# An antibody interface on a Jiella RelE/ParE family toxin

A glutamate on a largely helical surface, with a lysine on one side and leucines nearby, marks the site examined here. The target was a type II toxin-antitoxin system RelE/ParE family toxin from Jiella, possibly a single domain of it, and the binder was an antibody Fv. All structures and binding outcomes below were predicted by computer, and none was measured.

Target: MKRIVWETKALREFDEALSYLAARNEQAALALEKRISDAIALLARNSIGRPTRSAGVRQKLVLRTSYCVHYRIVGSDLVVLDVRHQRRKDPVEGS

Starting Fv: VH: QVQLQQSDAELVKPGASVKISCKASGYTFTDDTMHWVKQKPEQGLEWIGYIDPGSGDTKYNEKFKGKATLTADKSSSTAYMQLNSLTSEDSAVYFCKMYASTYWGQGTTLTVSS VL: DIVMTQSQKFMSTSLGNRVSVTCKASQNVVIYFAWFQQKPGQSPKTLIYSAKNRASGVPDRFTGSGSGTDFTLTINNVQSEDLAEYFCQQYYDEAWTFGGGTKLEIK

In silico complex, binder last:
């Protein structure tokens, strides 16, 4: 199981996302917090994220949220690079 | 709104068992874990463990393995903690709390007295 | 287990002052950190979750700051109802741990 390391940008983004939700729905903010923690813990056991265009950078859509985690494996570390709100794309057939 | 209603205070003799309840409302009971915390005067707060009511999975603090048993009843949205082989060291206030809430149960005072 | 240390067991202040309660985690807990207030005979009341977010109904004179290992609860304009014990908690690990508490006294 890899050690989880948060980059400053990722921590700031996560903190901002939680603050945004907290102002609107306290339970939703805490639920997001749990789902991000659970997703990262799973990635630290088994990196199931998808590759990206940036070499070594992987991504994982956090289920039942609108958030995506970008990360890198560096030796025994899982480095969390960012936590971003993923804008929903319109269905192709309906456009 | 999340509400956690615990059972009434208990006065019991050493060696007995007690079962403390925590009835949950204001959310889907199986969507989150229920945690239990012990508080003694002057000794602070100790985490006992959790139960996931959806899966039945439990995790215990090593100090409470064999002492505490956590269960949940989905039909009544109620979590339970049974404490066995009671001694005076088990006299405390016990709280339930779900992970994704800022609300604590009101506490259940357990007094173990000969 | 992650050890949560509140180095001050007691603090004394006057009405209207600012006080800061500190808590140090033995490991990085990111922002999985809470402050709660407890008065005798009452259940804990969560003041701050996710290190800095005020719980519903908590006055804005309570602010949380910090991340990682060093966390601070600041109480501005201390009121008489703030006479209480303040505890920190990490919930980064599945096994929750709590600070030993800081009792705030008002002169």
């Amino acid at each position: 199981m890899k050690r989880i390391v948060w980059e400053t940008k990722a921590l700031r983004e996560f903190d901002e996302a939680l603050s945004y939700l907290a102002a609107r729905n306290e339970q939703a903010a805490l639920a997001l917090e749990k789902r991000i923690s659970d997703a990262i813990a799973l990635l630290a056991r088994n990196s199931i994220g998808r590759p990206t265009r940036s070499a070594g950078v992987r991504q994982k859509l956090v289920l039942r949220t609108s958030y995506c985690v970008h990360y890198r494996i560096v030796g025994s570390d899982l480095v969390v690079l960012d936590v971003r709100h993923q804008r929903r794309k319109d269905p192709v057939e309906g456009s | 709104q999340v509400q956690l209603q615990q059972s009434d205070a208990e006065l019991v003799k050493p060696g007995a068992s007690v079962k403390i309840s925590c009835k949950a409302s204001g959310y889907t009971f199986t969507d989150d874990t229920m945690h239990w915390v012990k508080q003694k005067p002057e000794q602070g707060l100790e985490w006992i463990g959790y139960i996931d009511p959806g899966s039945g999975d439990t995790k215990y603090n090593e100090k409470f393995k064999g002492k505490a048993t956590l269960t949940a009843d989905k039909s009544s949205s109620t979590a339970y903690m049974q404490l066995n082989s009671l001694t005076s060291e088990d006299s405390a206030v016990y709280f339930c709390k779900m992970y994704a809430s800022t609300y604590w149960g009101q506490g259940t005072t357990l007094t173990v007295s000969s | 287990d992650i050890v949560m240390t509140q180095s001050q067991k007691f603090m004394s202040t006057s009405l209207g002052n600012r006080v800061s309660v500190t808590c140090k985690a033995s490991q990085n807990v990111v922002i999985y950190f809470a402050w709660f207030q407890q008065k005798p005979g009452q259940s804990p009341k969560t003041l701050i979750y996710s290190a800095k977010n005020r719980a519903s109904g908590v006055p804005d004179r309570f602010t949380g700051s910090g991340s990682g290992t060093d966390f601070t609860l600041t109480i501005n304009n201390v009121q008489s109802e703030d006479l209480a014990e303040y505890f920190c908690q990490q919930y980064y690990d599945e096994a929750w741990t709590f600070g030993g508490g800081t009792k705030l006294e008002i002169k």

Numbering is sequential along each chain. Binder residues carry HC (heavy chain) or LC (light chain), and residues without a prefix belong to the target. Each round mutated the baseline, the best design up to that point, and was compared with it.

## The surface around E33 and K34

In round 1, HC Y99H, in CDR-H3, scored far above the starting design and became the baseline. Histidine packed against K34 as tyrosine had. HC A100 also reached K34, while LC I31 left E33 and LC Y32 lost backbone hydrogen bonds to E33 and S37. These shifts did not explain so large a gain.

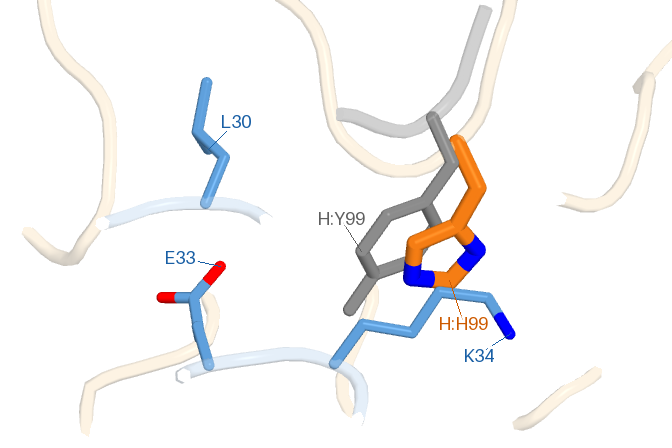
HC Y99H with target L30, E33 and K34; in close-ups the old side chain is gray, the new one orange and the target blue. Here and below, any dashes link polar atoms that lie close in one sampled model; the text follows the consensus of the predictions, so the two can differ.

Round 2 tested HC T33E, in CDR-H1, which ranked far worse. Threonine had only grazed K34. Although a glutamate might pair with that lysine, the variant could not be placed reliably on the target, leaving the cause unclear.

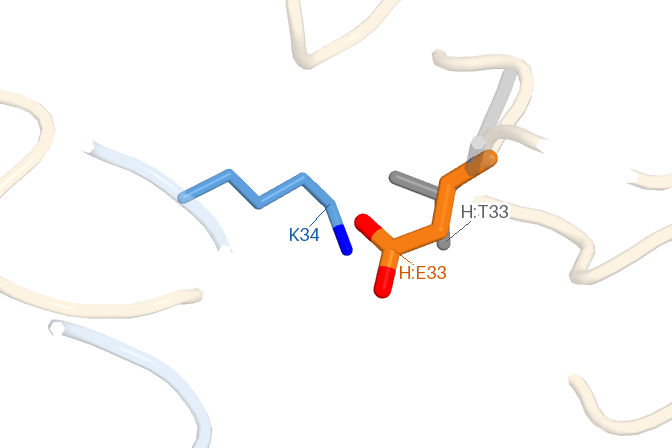
HC T33E, laid onto the earlier design's pose, with target K34.

HC A100S/LC Y91R, in round 3, scored level with the baseline and was not kept. Serine held L30 but exchanged K34 for A31. In CDR-L3, arginine replaced tyrosine's hydrogen bond and packing at E33 with a salt bridge. The mutations may have been individually neutral or may have offset each other.

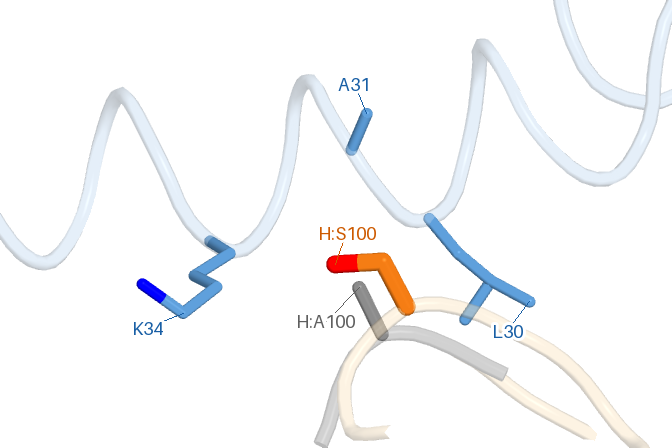
HC A100S with target L30, A31 and K34.

In round 4, HC H99Y/LC Y91R outperformed the baseline in silico and replaced it. LC R91 formed the salt bridge to E33, while the restored HC Y99 packed on E33 and K34 and hydrogen-bonded to E33. HC A100 moved from K34 to A31. This design differed from the start only by LC Y91R, so its large advantage over the start belonged to that mutation, plausibly through charge pairing.

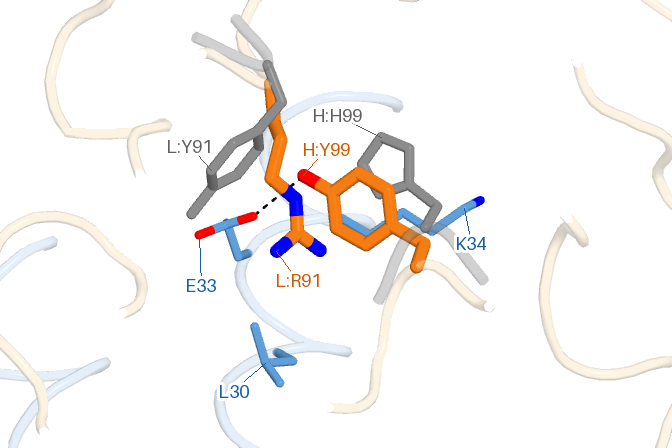
HC H99Y/LC Y91R with target L30, E33 and K34.

## CDR-H3 and the helix from E26

Round 5 introduced HC Y99F/LC V30T, a poorer predicted binder than the new baseline. Phenylalanine kept the packing on E33 and K34 but had no hydroxyl to offer E33. In CDR-L1, threonine retained W6 and added L11. New backbone hydrogen bonds appeared elsewhere, but HC T102 lost E26. Neither mutation could be blamed alone.

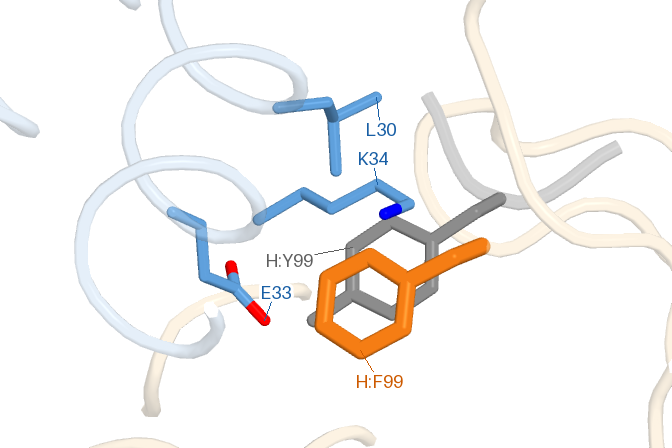
HC Y99F with target L30, E33 and K34.

HC A100L/LC R54N scored below the baseline in round 6. Leucine added K34 to alanine's contacts with L30 and A31, while HC T33 lost its packing on K34. LC 54, in CDR-L2, was marginal to E26 before and after. The bulkier leucine may have displaced its neighbour, though it was not tested alone.

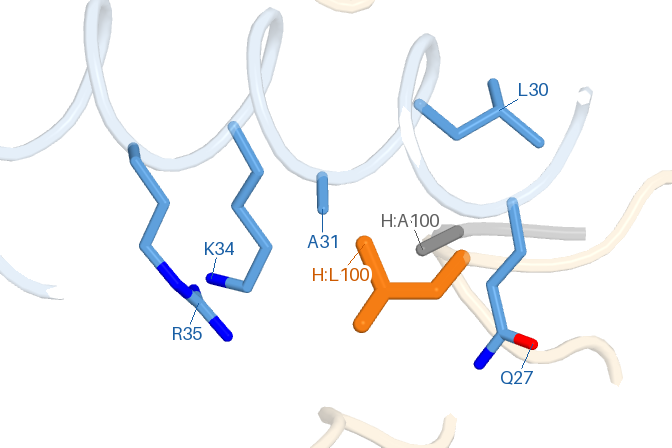
HC A100L with target L30, A31 and K34.

Round 7 paired HC T102S/LC R91M and underperformed by a wide margin in silico. Serine hydrogen-bonded to E26 but gave up threonine's packing there. Methionine, long like arginine but uncharged, scarcely reached E33. The missing salt bridge was a likely contributor, although the two changes were not separated.

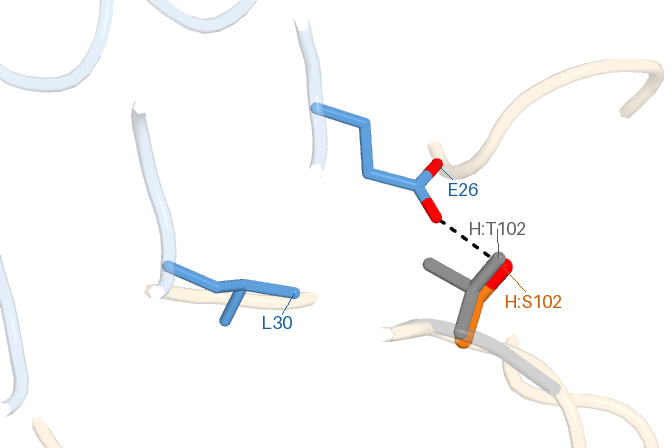
HC T102S with target E26 and L30.

## CDR-L1 and CDR-L2 beside E33

In round 8, LC Y32R ranked far worse. Tyrosine had packed on F14, E33 and S37. Arginine gained a salt bridge to E33 and a hydrogen bond to S37 but lost F14, and HC Y99 stopped packing on E33. With LC R91 already present, another positive charge apparently could not make up for the disturbed packing.

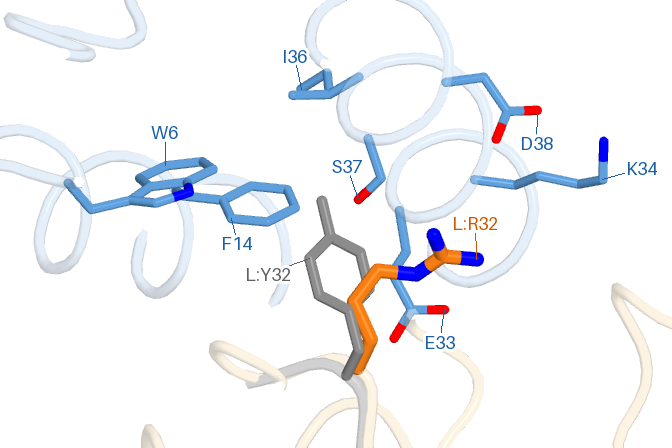
LC Y32R with target F14, E33 and S37.

LC S50P, in round 9, was a much poorer predicted binder. Serine had hydrogen-bonded to E33, whereas proline, which has no donor, merely brushed L18 and L30. LC Y49 took up a hydrogen bond to E33 but lost A22, LC I31 lost L18 and LC Y32 lost F14. The rigid ring may have shifted the surrounding loops.

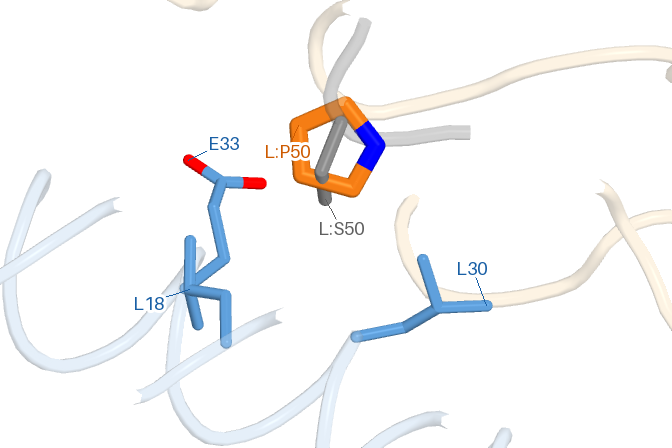
LC S50P with target L18, L30 and E33.

## HC 99, LC 91 and their neighbours

Round 10 combined HC Y99I/A100T and scored below the baseline. Isoleucine kept K34 but lost both the packing and the hydrogen bond at E33. Threonine contacted L30 and A31 as alanine had, so the visible loss lay at HC 99, without proving it the cause.

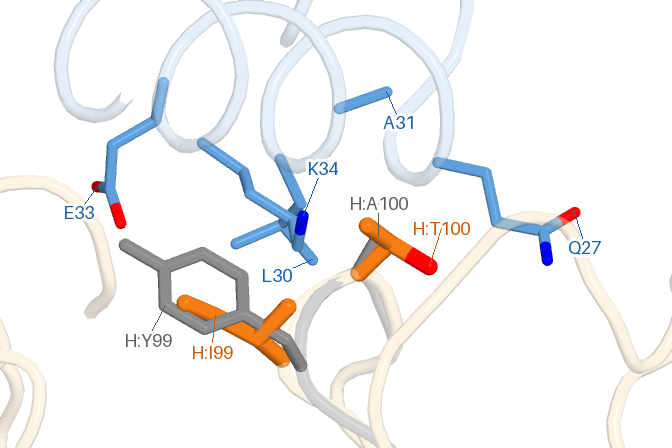
HC Y99I/A100T with target L30, A31, E33 and K34.

In round 11, HC Y99I/LC Y92S ranked far worse. Isoleucine again held only K34. In CDR-L3, tyrosine had lightly touched I4 and S37, and serine kept just the faint contact with S37. So small a change did not explain the steeper fall than in round 10.

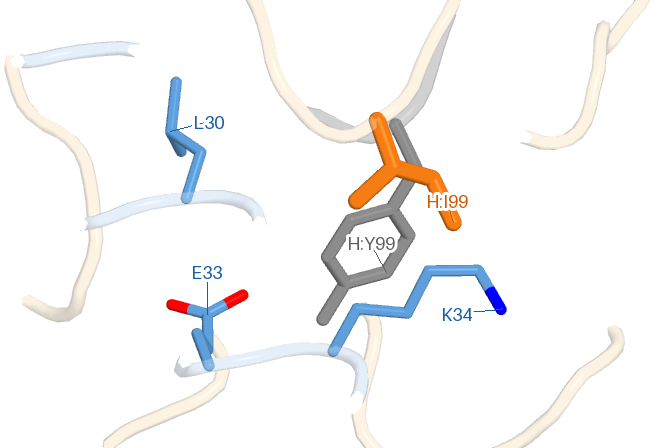
HC Y99I with target L30, E33 and K34.

HC Y99W underperformed in silico in round 12. Tryptophan packed on E33 and K34 without tyrosine's hydrogen bond. HC D32 gained a salt bridge to K34, and HC A100 lost A31. This single mutation suggested that, alongside LC R91, an aromatic ring was not enough and the hydroxyl mattered.

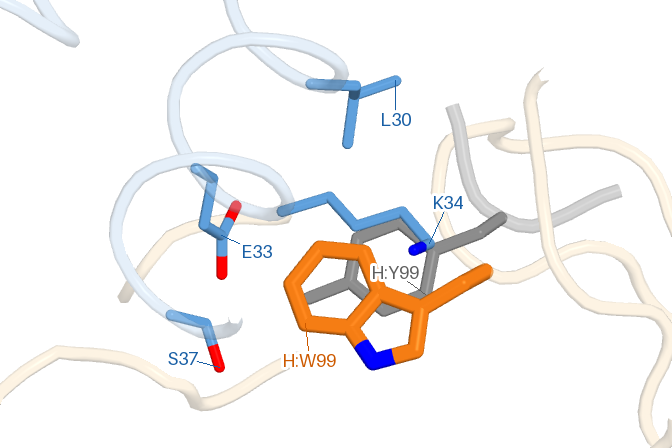
HC Y99W with target E33, K34 and S37.

Round 13 tested LC R91F, which scored far below the baseline. No dependable binding geometry emerged, so new contacts could not be assigned. Phenylalanine offers a carboxylate neither a charge nor a donor, which fitted the inference that E33 needed a polar partner here.

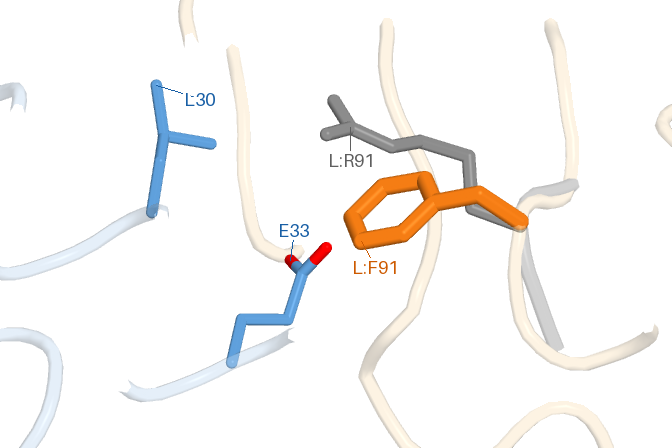
LC R91F, laid onto the earlier design's pose, with target L30 and E33.

HC T33N/Y99E made a far poorer predicted binder in round 14. Glutamate packed and formed a salt bridge with K34 but abandoned E33, while asparagine lost most of threonine's contact with K34. Repulsion between the new carboxylate and E33 was possible, but the mutations were not tested separately.

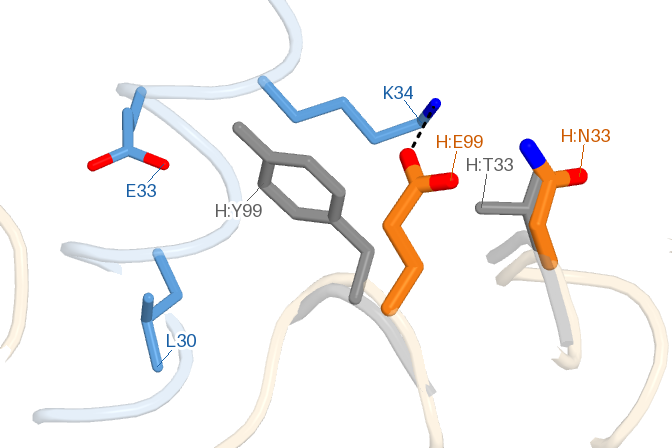
HC T33N/Y99E with target L30, E33 and K34.

## The nonpolar patches at F14 and L30

In round 15, LC I31W ranked about the same as the baseline, which was retained. Isoleucine had packed on L11, F14 and L18. Tryptophan packed on F14, D15 and L18 and hydrogen-bonded to the L11 backbone. The patch seemed to have room for a larger residue without rewarding it.

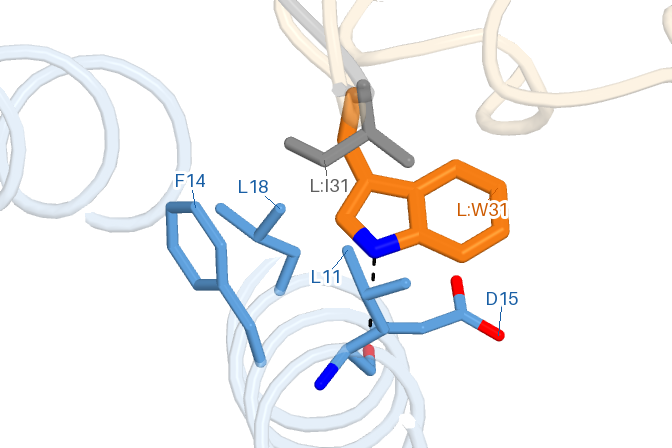
LC I31W with target L11, F14, D15 and L18.

Round 16 brought HC A100D/LC V30I, which scored far below the baseline. Aspartate kept A31 but lost L30, while isoleucine added L11 to the existing W6 contact. A carboxylate beside a leucine, on an already acidic helix, was the likelier liability, though it was not isolated.

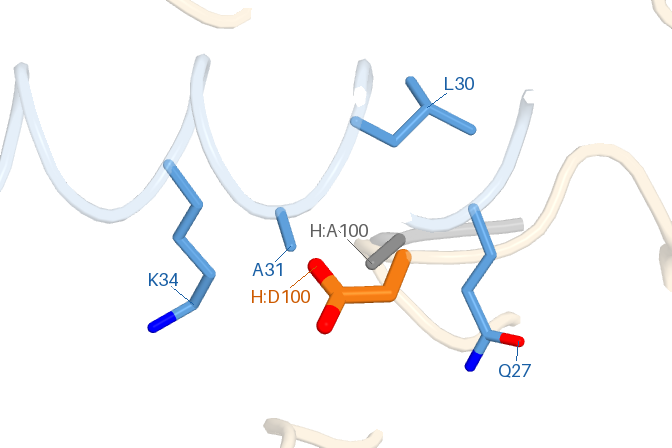
HC A100D with target L30, A31 and K34.

LC Y32H, in round 17, underperformed heavily in silico. Histidine kept the packing on F14, E33 and S37 and added a hydrogen bond to E33. However, HC Y99 lost E33 altogether and HC T33 lost K34. As in round 8, a new partner for E33 appeared to unsettle an existing one.

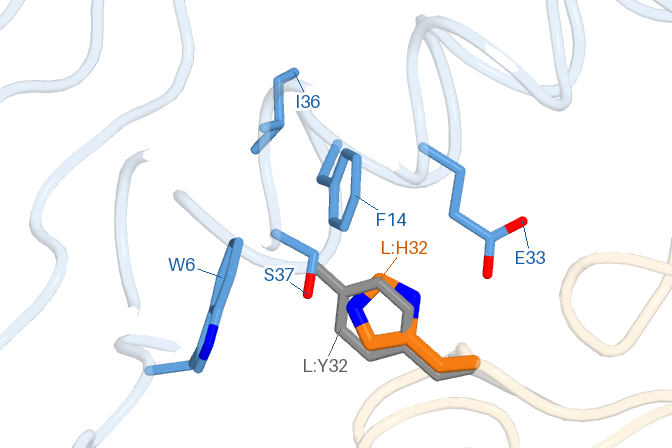
LC Y32H with target F14, E33 and S37.

In round 18, LC Y32F/R91Y ranked far worse. Phenylalanine preserved the contacts of LC Y32, while LC Y91 traded the salt bridge for a hydrogen bond and packing at E33. HC Y99 no longer packed on E33, and LC I31 lost L18. The reversion alone would have restored the much lower-ranked starting design, so the effect of LC Y32F remained unknown.

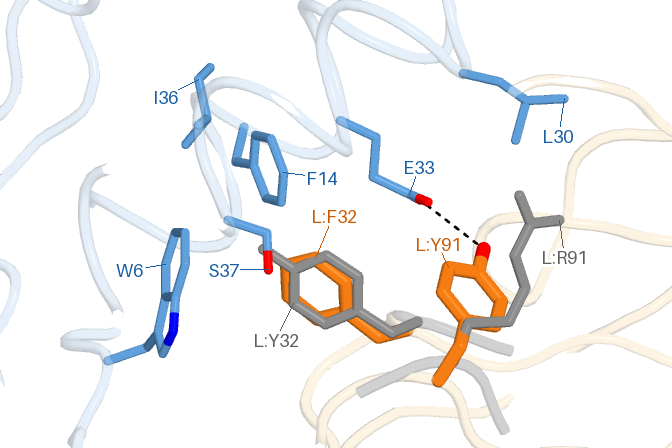
LC Y32F/R91Y with target F14, L30, E33 and S37.

## The whole interface

The best design was that of round 4, carrying only LC Y91R. It scored far above the start, and its interface was modelled with confidence.

Final Fv: VH: QVQLQQSDAELVKPGASVKISCKASGYTFTDDTMHWVKQKPEQGLEWIGYIDPGSGDTKYNEKFKGKATLTADKSSSTAYMQLNSLTSEDSAVYFCKMYASTYWGQGTTLTVSS VL: DIVMTQSQKFMSTSLGNRVSVTCKASQNVVIYFAWFQQKPGQSPKTLIYSAKNRASGVPDRFTGSGSGTDFTLTINNVQSEDLAEYFCQQRYDEAWTFGGGTKLEIK

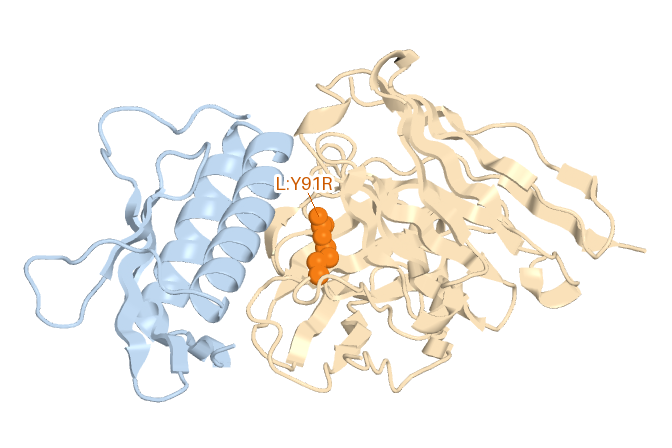
The final complex, with the target pale blue, the binder pale orange and the side chain that differs from the start as orange spheres.

The predictions favored an interface centred on E33, with arginine at LC 91 for a salt bridge, serine at LC 50 for a hydrogen bond and tyrosine at LC 32 packing across F14, E33 and S37. At HC 99, tyrosine suited designs with LC R91, although histidine ranked far better with LC Y91. LC 31 accepted isoleucine or tryptophan against F14 and L18. Less directly, the results favored a small, uncharged residue at HC 100 facing L30. LC K52 paired with D15, and LC Y49 packed on A22, E26 and L30, but neither was varied.

The predictions argued against removing the charge at LC 91, placing proline at LC 50, or putting arginine or histidine at LC 32. Every variant with a new acid at HC 33, 99 or 100 also ranked far worse, despite the nearby K34. Additional contacts were not favored when they came at the expense of those already surrounding E33.